User: Which surface of the target does this antibody Fv cover? The target is the eukaryotic transcription elongation factor 1 homolog.

Target sequence: MGKRKSSRKPQGSKKREPLETQFTCLFCNHPKAVTCKIDTTARIGYLKCKVCGQEWSHDTDALSEPIDVYSLWIDACEEVNKEN

Starting design: VH: DVQLQESGPSLVKPSQTLSLTCSVTGDSITDGFWSWIRKFPGNRLEYMGYVGIYDYTYYNPSLKSRISITRDTSKNQYYLDLNSVTTEDTATYYCANSDLGYWGQGTLVTVSA VL: DIVLTQSPATLSVTPGNSVSLSCRASQSVYSVLHWYQQKSHESPRLLIKAARVRESGIPSRFSGSGSGTDFTLSINSVETEDFGMYFCQQGASPNKTFGGGTKLEIK

Predicted structure:
């Protein structure tokens, strides 16, 4: 996946858009309600919805980005639904 | 430096409404969500619910018909109203931020005839 | 409701020794499990979030581990200031729940 942020020359670049770190909540469906963060020392990513308070976490590696945490959450929620 | 402080009556009669205020300093309550938690005699903690942005609320299902959590962003305060209390609602009540990393000092509310 | 069962209910330890406190969830909470300390007449204090992330200002003798349903809070070389109640709390569902607590007391 990886964006090539490190390969960009800062000079001459158009105004940057930050990588998305806020996402639609799977439980309350509010857009940009879920913030994903990564603690690189603990190698864990976690998220919380600022509207409904849903939380989730998962192990991460050095290349993980906030969107990867969100993607893992989607997969985990789908797996739970299949087991029910 | 975020601080939360509960205020309100320490004694409430059965069937009345328990009303508490949480005053927040050092942060704005306009973002995130703001919680109420209580601790019963015997050290049992119960998450009661929250109010957040858009005045969105969540209430513990065990309290759903009796609880209301509201906020006044102009005063940087949020409130707990618990209706129709019984002696089983005797507890220390805490307010806390969304991460539950900052808690008020707690206020003991006794429900007694 | 997700039930959190903490064991033991009471743990007696001599300062300087190490202890482990257990929290078991009735269903998977992934790693959305938080640990709190509460001393007499004080508010709960967040120690560990997300199973193993130590909160700012928490001494390194505290550590957390586990995922899914089984979690452990470890305290290496217990100090006298560590005595009190310890609670786990899950946030994996909107209906957040706490464990019943472990009392850490001097032996």
């Amino acid at each position: 996946m990886g964006k090539r942020k490190s390969s960009r020359k800062p000079q001459g670049s158009k105004k940057r858009e930050p990588l998305e770190t806020q996402f639609t909540c799977l439980f309350c469906n509010h857009p940009k309600a879920v913030t994903c963060k990564i603690d690189t020392t603990a190698r864990i990513g976690y998220l919380k919805c600022k509207v409904c308070g849903q939380e989730w976490s998962h192990d991460t590696d050095a290349l993980s980005e906030p969107i990867d945490v969100y993607s893992l959450w989607i997969d985990a929620c789908e797996e739970v639904n299949k087991e029910n | 430096d975020v601080q939360l402080q509960e205020s309100g009556p320490s004694l409430v009669k059965p069937s009345q409404t328990l009303s508490l205020t949480c005053s927040v300093t050092g942060d704005s309550i306009t973002d995130g969500f703001w919680s109420w938690i209580r601790k019963f005699p015997g050290n049992r903690l119960e998450y009661m619910g929250y109010v957040g942005i858009y005045d969105y609320t969540y209430y513990n299902p065990s309290l759903k018909s009796r609880i209301s959590i509201t906020r006044d962003t102009s005063k940087n305060q949020y409130y707990l109203d618990l209706n129709s209390v019984t002696t089983e609602d005797t507890a220390t009540y805490y307010c806390a931020n969304s991460d539950l990393g900052y808690w008020g000092q707690g206020t003991l509310v006794t429900v007694s005839a | 409701d997700i039930v959190l069962t903490q064991s033991p209910a009471t743990l007696s330890v001599t300062p300087g020794n190490s202890v482990s406190l257990s929290c078991r969830a009735s269903q998977s909470v992934y790693s959305v499990l938080h640990w709190y300390q509460q001393k007499s007449h004080e508010s709960p204090r967040l120690l560990i979030k997300a199973a193993r992330v130590r909160e700012s200002g928490i001494p390194s003798r505290f550590s957390g581990s586990g995922s899914g349903t089984d979690f452990t809070l470890s305290i290496n070389s217990v100090e006298t200031e560590d005595f009190g109640m310890y609670f786990c709390q899950q946030g994996a569902s909107p209906n957040k729940t706490f464990g019943g607590g472990t009392k850490l007391e001097i032996k």

Advisor: It covers mainly a set of strands and adjoining loops. The heavy chain sits over target residues K48 to G53, while the light chain spans A42 to I44 and E55 to D59, reaching helical A76. Numbering is sequential along each chain, and binder residues are marked heavy or light. Every structure and outcome here is computed, with no binding measured.

User: Light S31, in CDR-L1, hydrogen-bonds through its backbone to target S57. What does light S31T do?

Advisor: The modelled interaction gets stronger, and this variant becomes the current lead. Threonine keeps that bond and adds others to the S57 side chain and the backbone of S57 and H58. Its methyl group probably helps hold the hydroxyl against the strand.

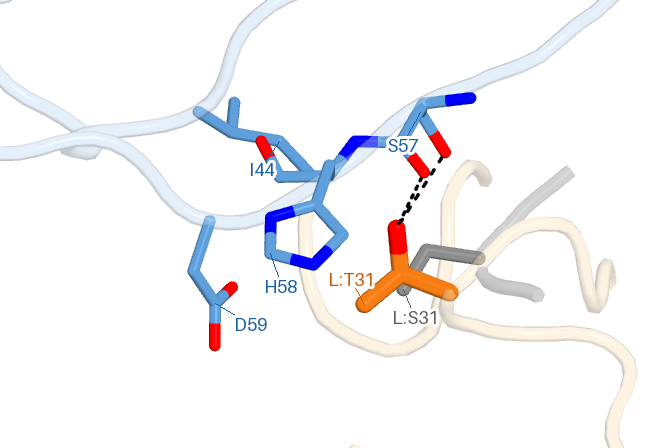
Light S31T near target I44, S57, H58 and D59, with the old side chain gray, the new one orange and target residues blue. Only one of the repeated predictions is pictured each time, with dashes for its possible hydrogen bonds; the text counts only contacts that most of the models share.

User: Heavy G32, in CDR-H1, has no stable contact with the target. How does heavy G32D fare?

Advisor: It comes out ahead in the prediction and joins the current lead. The aspartate forms a salt bridge with target K48, which plausibly outweighs heavy F33 losing contact with C49, V51 and C52.

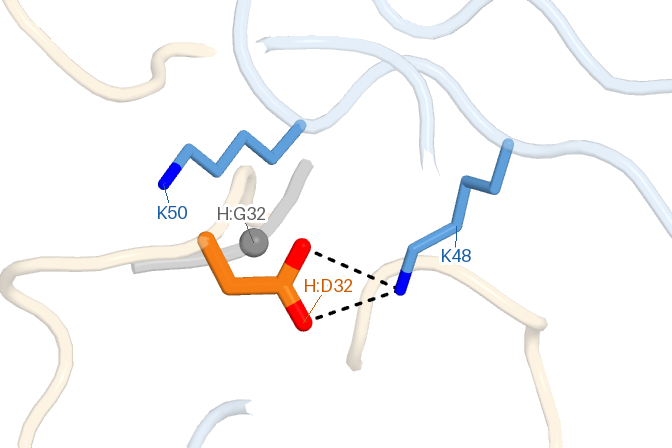
Heavy G32D beside target K48 and K50.

User: Light A92, in CDR-L3, only grazes target E55. What about light A92S?

Advisor: The prediction is essentially unchanged, so alanine stays. Serine brushes Q54 and E55, and its hydroxyl finds no hydrogen-bond partner on the target.

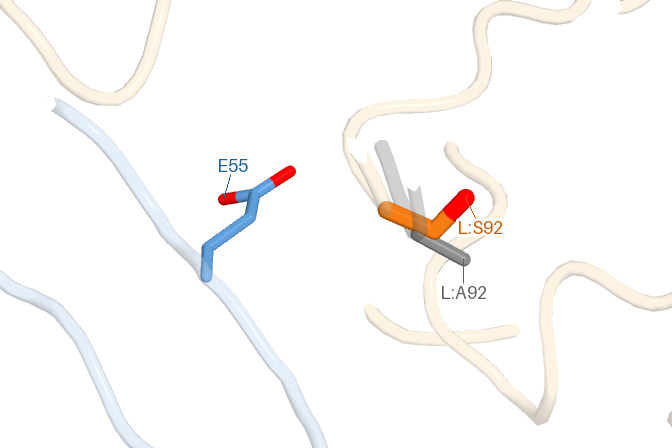
Light A92S beside target E55.

User: Light T31 hydrogen-bonds to target S57 and H58. What happens with light T31V?

Advisor: This substitution is predicted to destabilize the complex. Valine rests against both residues, but the hydrogen bonds disappear. Since it has nearly threonine's shape, the missing hydroxyl is the likely cause.

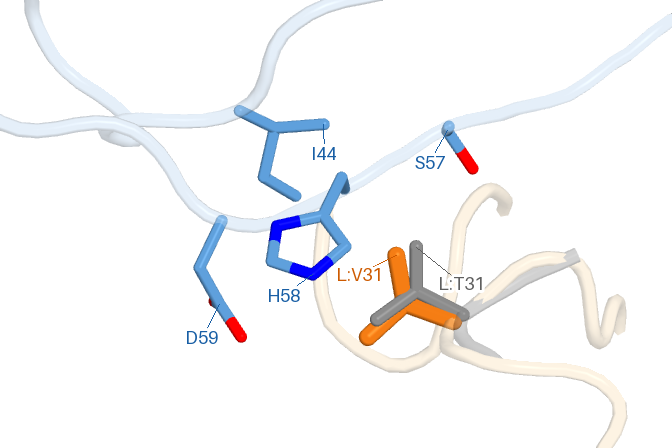
Light T31V near target I44, S57, H58 and D59.

User: Suppose heavy I53A, light V32H and light R52E come together. Heavy I53 lies against target K50 and V51, and light V32 against E55, W56 and S57. Light R52 touches I44, hydrogen-bonds to the backbone of A42 and R43, and pairs with D59.

Advisor: That variant falls far behind in the prediction. No reliable pose emerges, so its contacts are unknown. Placing glutamate near acidic D59 could be unfavorable, but the substitutions cannot be judged separately.

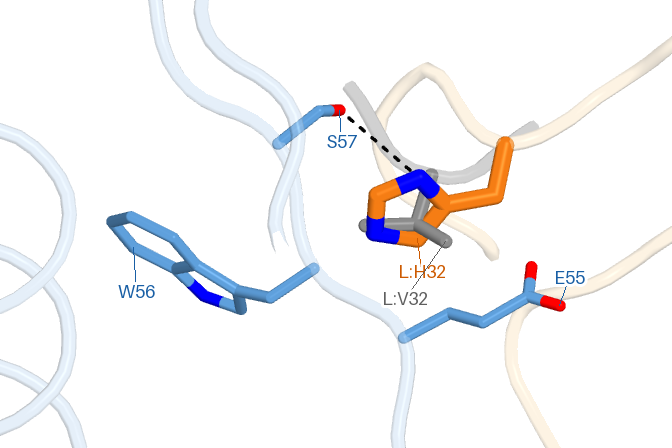
Light V32H, one of this variant's substitutions, with target E55, W56 and S57.

User: Light P94, in CDR-L3, makes faint contact with target Q54. And light P94H?

Advisor: It comes out about level, and the current lead stands. Histidine meets F27 and C52 and hydrogen-bonds to the C52 backbone, while heavy Y56 loses C28. The contacts don't clearly explain the lack of gain.

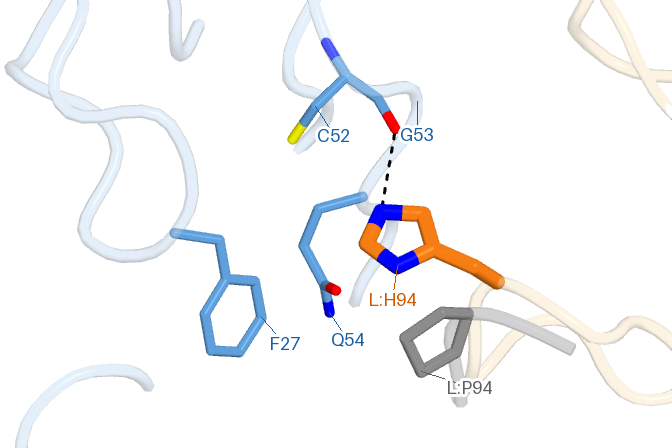
Light P94H near target F27, C52, G53 and Q54.

User: What about heavy Y54K, heavy S98T and light G91E together? Heavy Y54 rests on target H30 and V51, heavy S98 hydrogen-bonds to K48, and light G91 grazes E55.

Advisor: The modelled interaction gets much weaker, with no trustworthy pose to inspect. Losing an aromatic ring or bringing an acid near E55 might contribute, though neither is isolated.

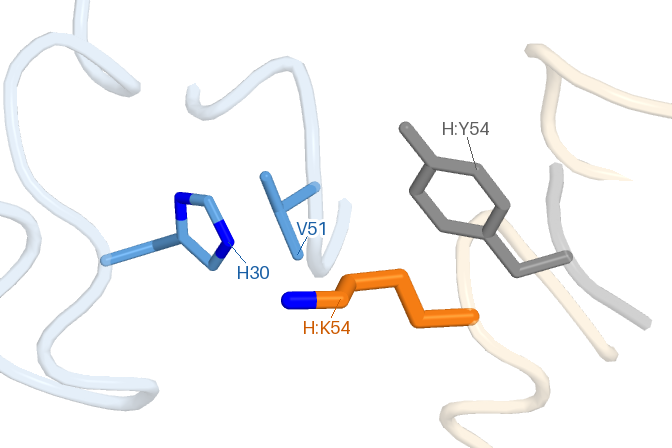
Heavy Y54K, one of this variant's substitutions, with target H30 and V51.

User: Heavy F33, in CDR-H1, lies against target K48 and G53. How does heavy F33T compare?

Advisor: The predicted interaction holds about steady, and phenylalanine is kept. Threonine touches C52 and G53, suggesting that this position can meet the loop without a large ring.

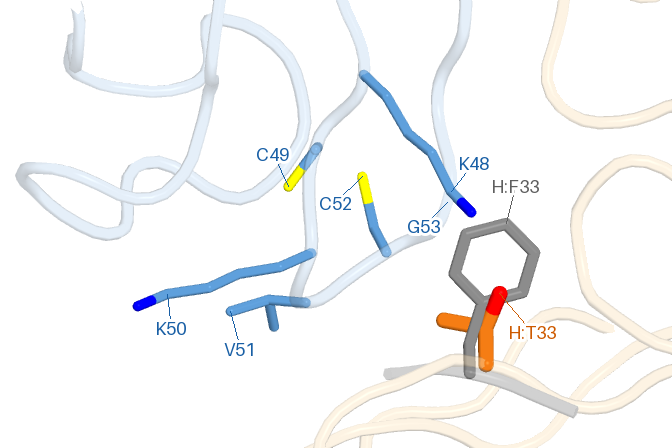
Heavy F33T beside target residues K48 through G53.

User: Light K96, in CDR-L3, forms a salt bridge with target E55. What follows from light K96E?

Advisor: The variant comes out behind in the prediction. Glutamate makes no lasting target contact, and light V32 also loses E55. The reversal removes an attraction and probably introduces repulsion.

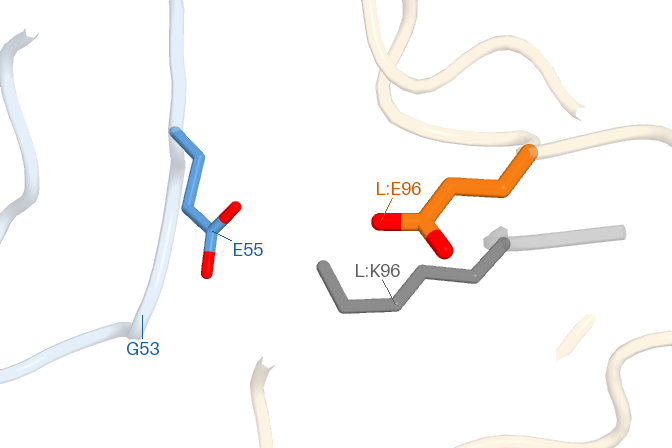
Light K96E near target G53 and E55.

User: Back at light T31, with its hydrogen bonds to target S57 and H58, what does light T31P do?

Advisor: The modelled interaction weakens. Proline retains only the backbone bond to S57, and neighboring light Y30 loses A76. It has no hydroxyl, and its ring may also constrain the loop.

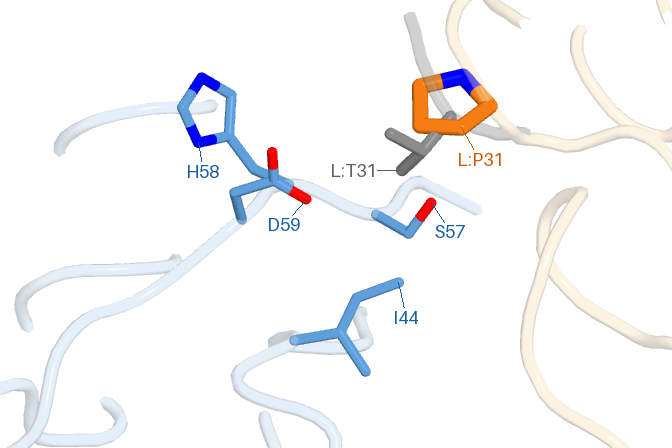
Light T31P near target I44, S57, H58 and D59.

User: Light Y30, in CDR-L1, sits against target W56 and A76. How about light Y30K?

Advisor: Lysine is predicted to destabilize the complex. It scarcely reaches W56 and leaves A76, while light T31 loses its bond to the H58 backbone. A broad ring probably suits this nonpolar patch better than a flexible, charged chain.

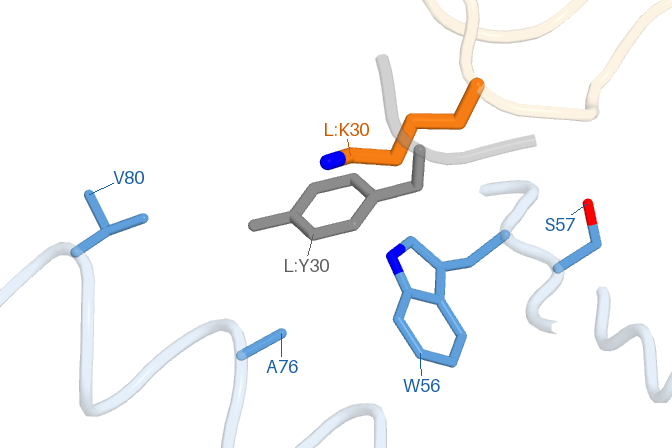
Light Y30K near target W56, S57, A76 and V80.

User: Consider heavy I53Y, heavy L100D and light P94H combined. Heavy I53 contacts target K50 and V51, heavy L100 has no persistent contact, and light P94 grazes Q54.

Advisor: Together they are predicted to stabilize the complex, and all enter the current lead. Heavy Y53 lies against K50, light H94 against C52 and Q54, and heavy D100 still has no steady partner. Heavy F33 regains V51 and C52, although heavy D32 loses its K48 salt bridge and heavy D99 sits near the like-charged E55. Better packing around the loop may be responsible, but no single substitution can take the credit, and light P94H alone makes little difference.

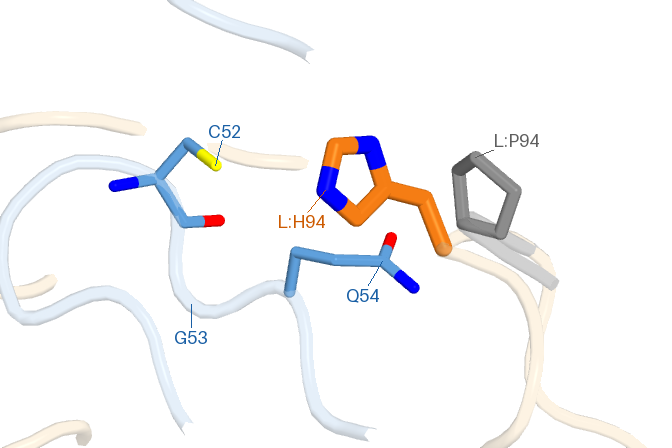
Light P94H, one of this variant's substitutions, with target C52, G53 and Q54.

User: Light T31 now packs against target I44 and H58 alongside its hydrogen bonds to S57 and H58. What happens on reverting it with light T31S?

Advisor: The modelled interaction becomes far weaker. Serine keeps only the backbone bond to S57, and light Y30 loses A76. A hydroxyl alone seems insufficient: threonine's methyl probably supplies packing and orients the hydroxyl.

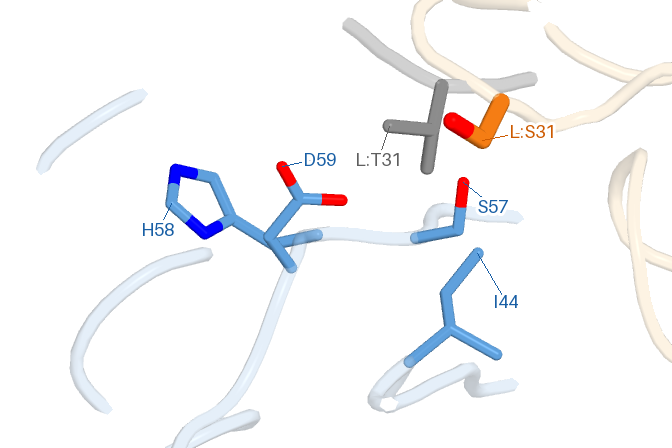
Light T31S near target I44, S57, H58 and D59.

User: In the current lead, the backbone of light A92 hydrogen-bonds to target Q54. What about light A92E?

Advisor: The prediction hardly moves, so alanine remains. Glutamate preserves the same bond. As with serine, the side chain appears to matter little here.

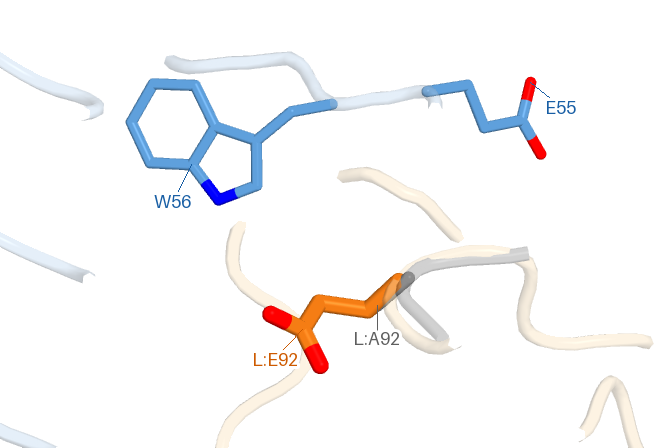
Light A92E near target E55 and W56.

User: And heavy D99I with light G91A and light K96M? Heavy D99 packs against target K48 and forms a salt bridge with it, close to E55. Light G91 grazes E55, and light K96 pairs with it.

Advisor: This combination comes out far behind in the prediction. Heavy I99 only skims K48 and E55, light A91 rests on E55, and light M96 has no stable contact. Heavy D32 recovers its bridge to K48, but losing the original salt bridges probably costs more. The individual effects remain unresolved.

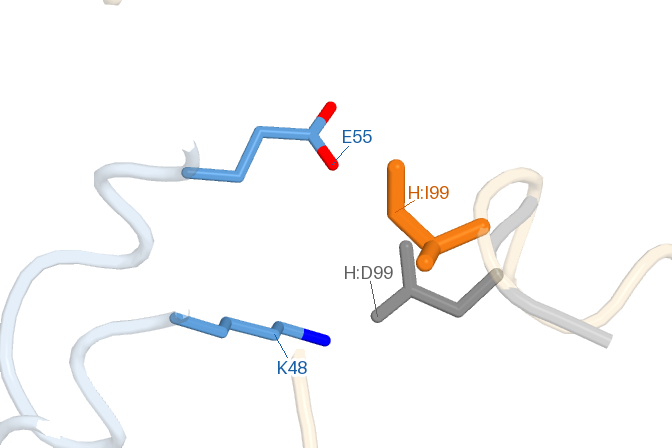
Heavy D99I, one of this variant's substitutions, with target K48 and E55.

User: Which design is best overall?

Advisor: The one carrying light S31T and P94H with heavy G32D, I53Y and L100D. It comes out far ahead of the start in the prediction, with moderate confidence in the modelled interface.

Final design: VH: DVQLQESGPSLVKPSQTLSLTCSVTGDSITDDFWSWIRKFPGNRLEYMGYVGYYDYTYYNPSLKSRISITRDTSKNQYYLDLNSVTTEDTATYYCANSDDGYWGQGTLVTVSA VL: DIVLTQSPATLSVTPGNSVSLSCRASQSVYTVLHWYQQKSHESPRLLIKAARVRESGIPSRFSGSGSGTDFTLSINSVETEDFGMYFCQQGASHNKTFGGGTKLEIK

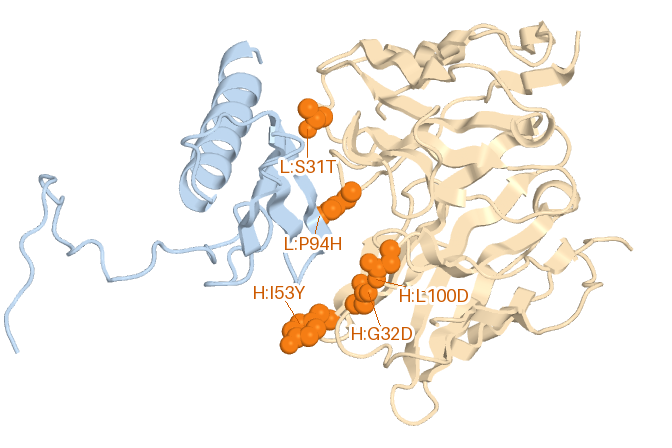
The whole final complex, with the target pale blue, the binder pale orange and side chains that differ from the start as orange spheres.

User: So what does this target want from a binder?

Advisor: The predictions most clearly favor threonine at light 31, offering both a hydroxyl and a methyl to the strand at target S57 and H58. Serine, valine and proline all fall short. They also favor aromatic light Y30 over W56 and A76, and positive light K96 opposite E55.

Heavy D99 pairing with K48 and light R52 pairing with D59 look worth keeping, though both are changed only in combinations. Aspartate at heavy 32 helps when introduced, but its salt bridge comes and goes. Heavy F33, Y50, Y53, Y54 and Y56, with light H94, cover the target from K50 to Q54, although heavy 33 also accepts threonine. Light 92 tolerates alanine, serine or glutamate.

The predictions argue against an acid at light 96, lysine at light 30, and replacing the charged partners of K48 and E55 together with nonpolar side chains.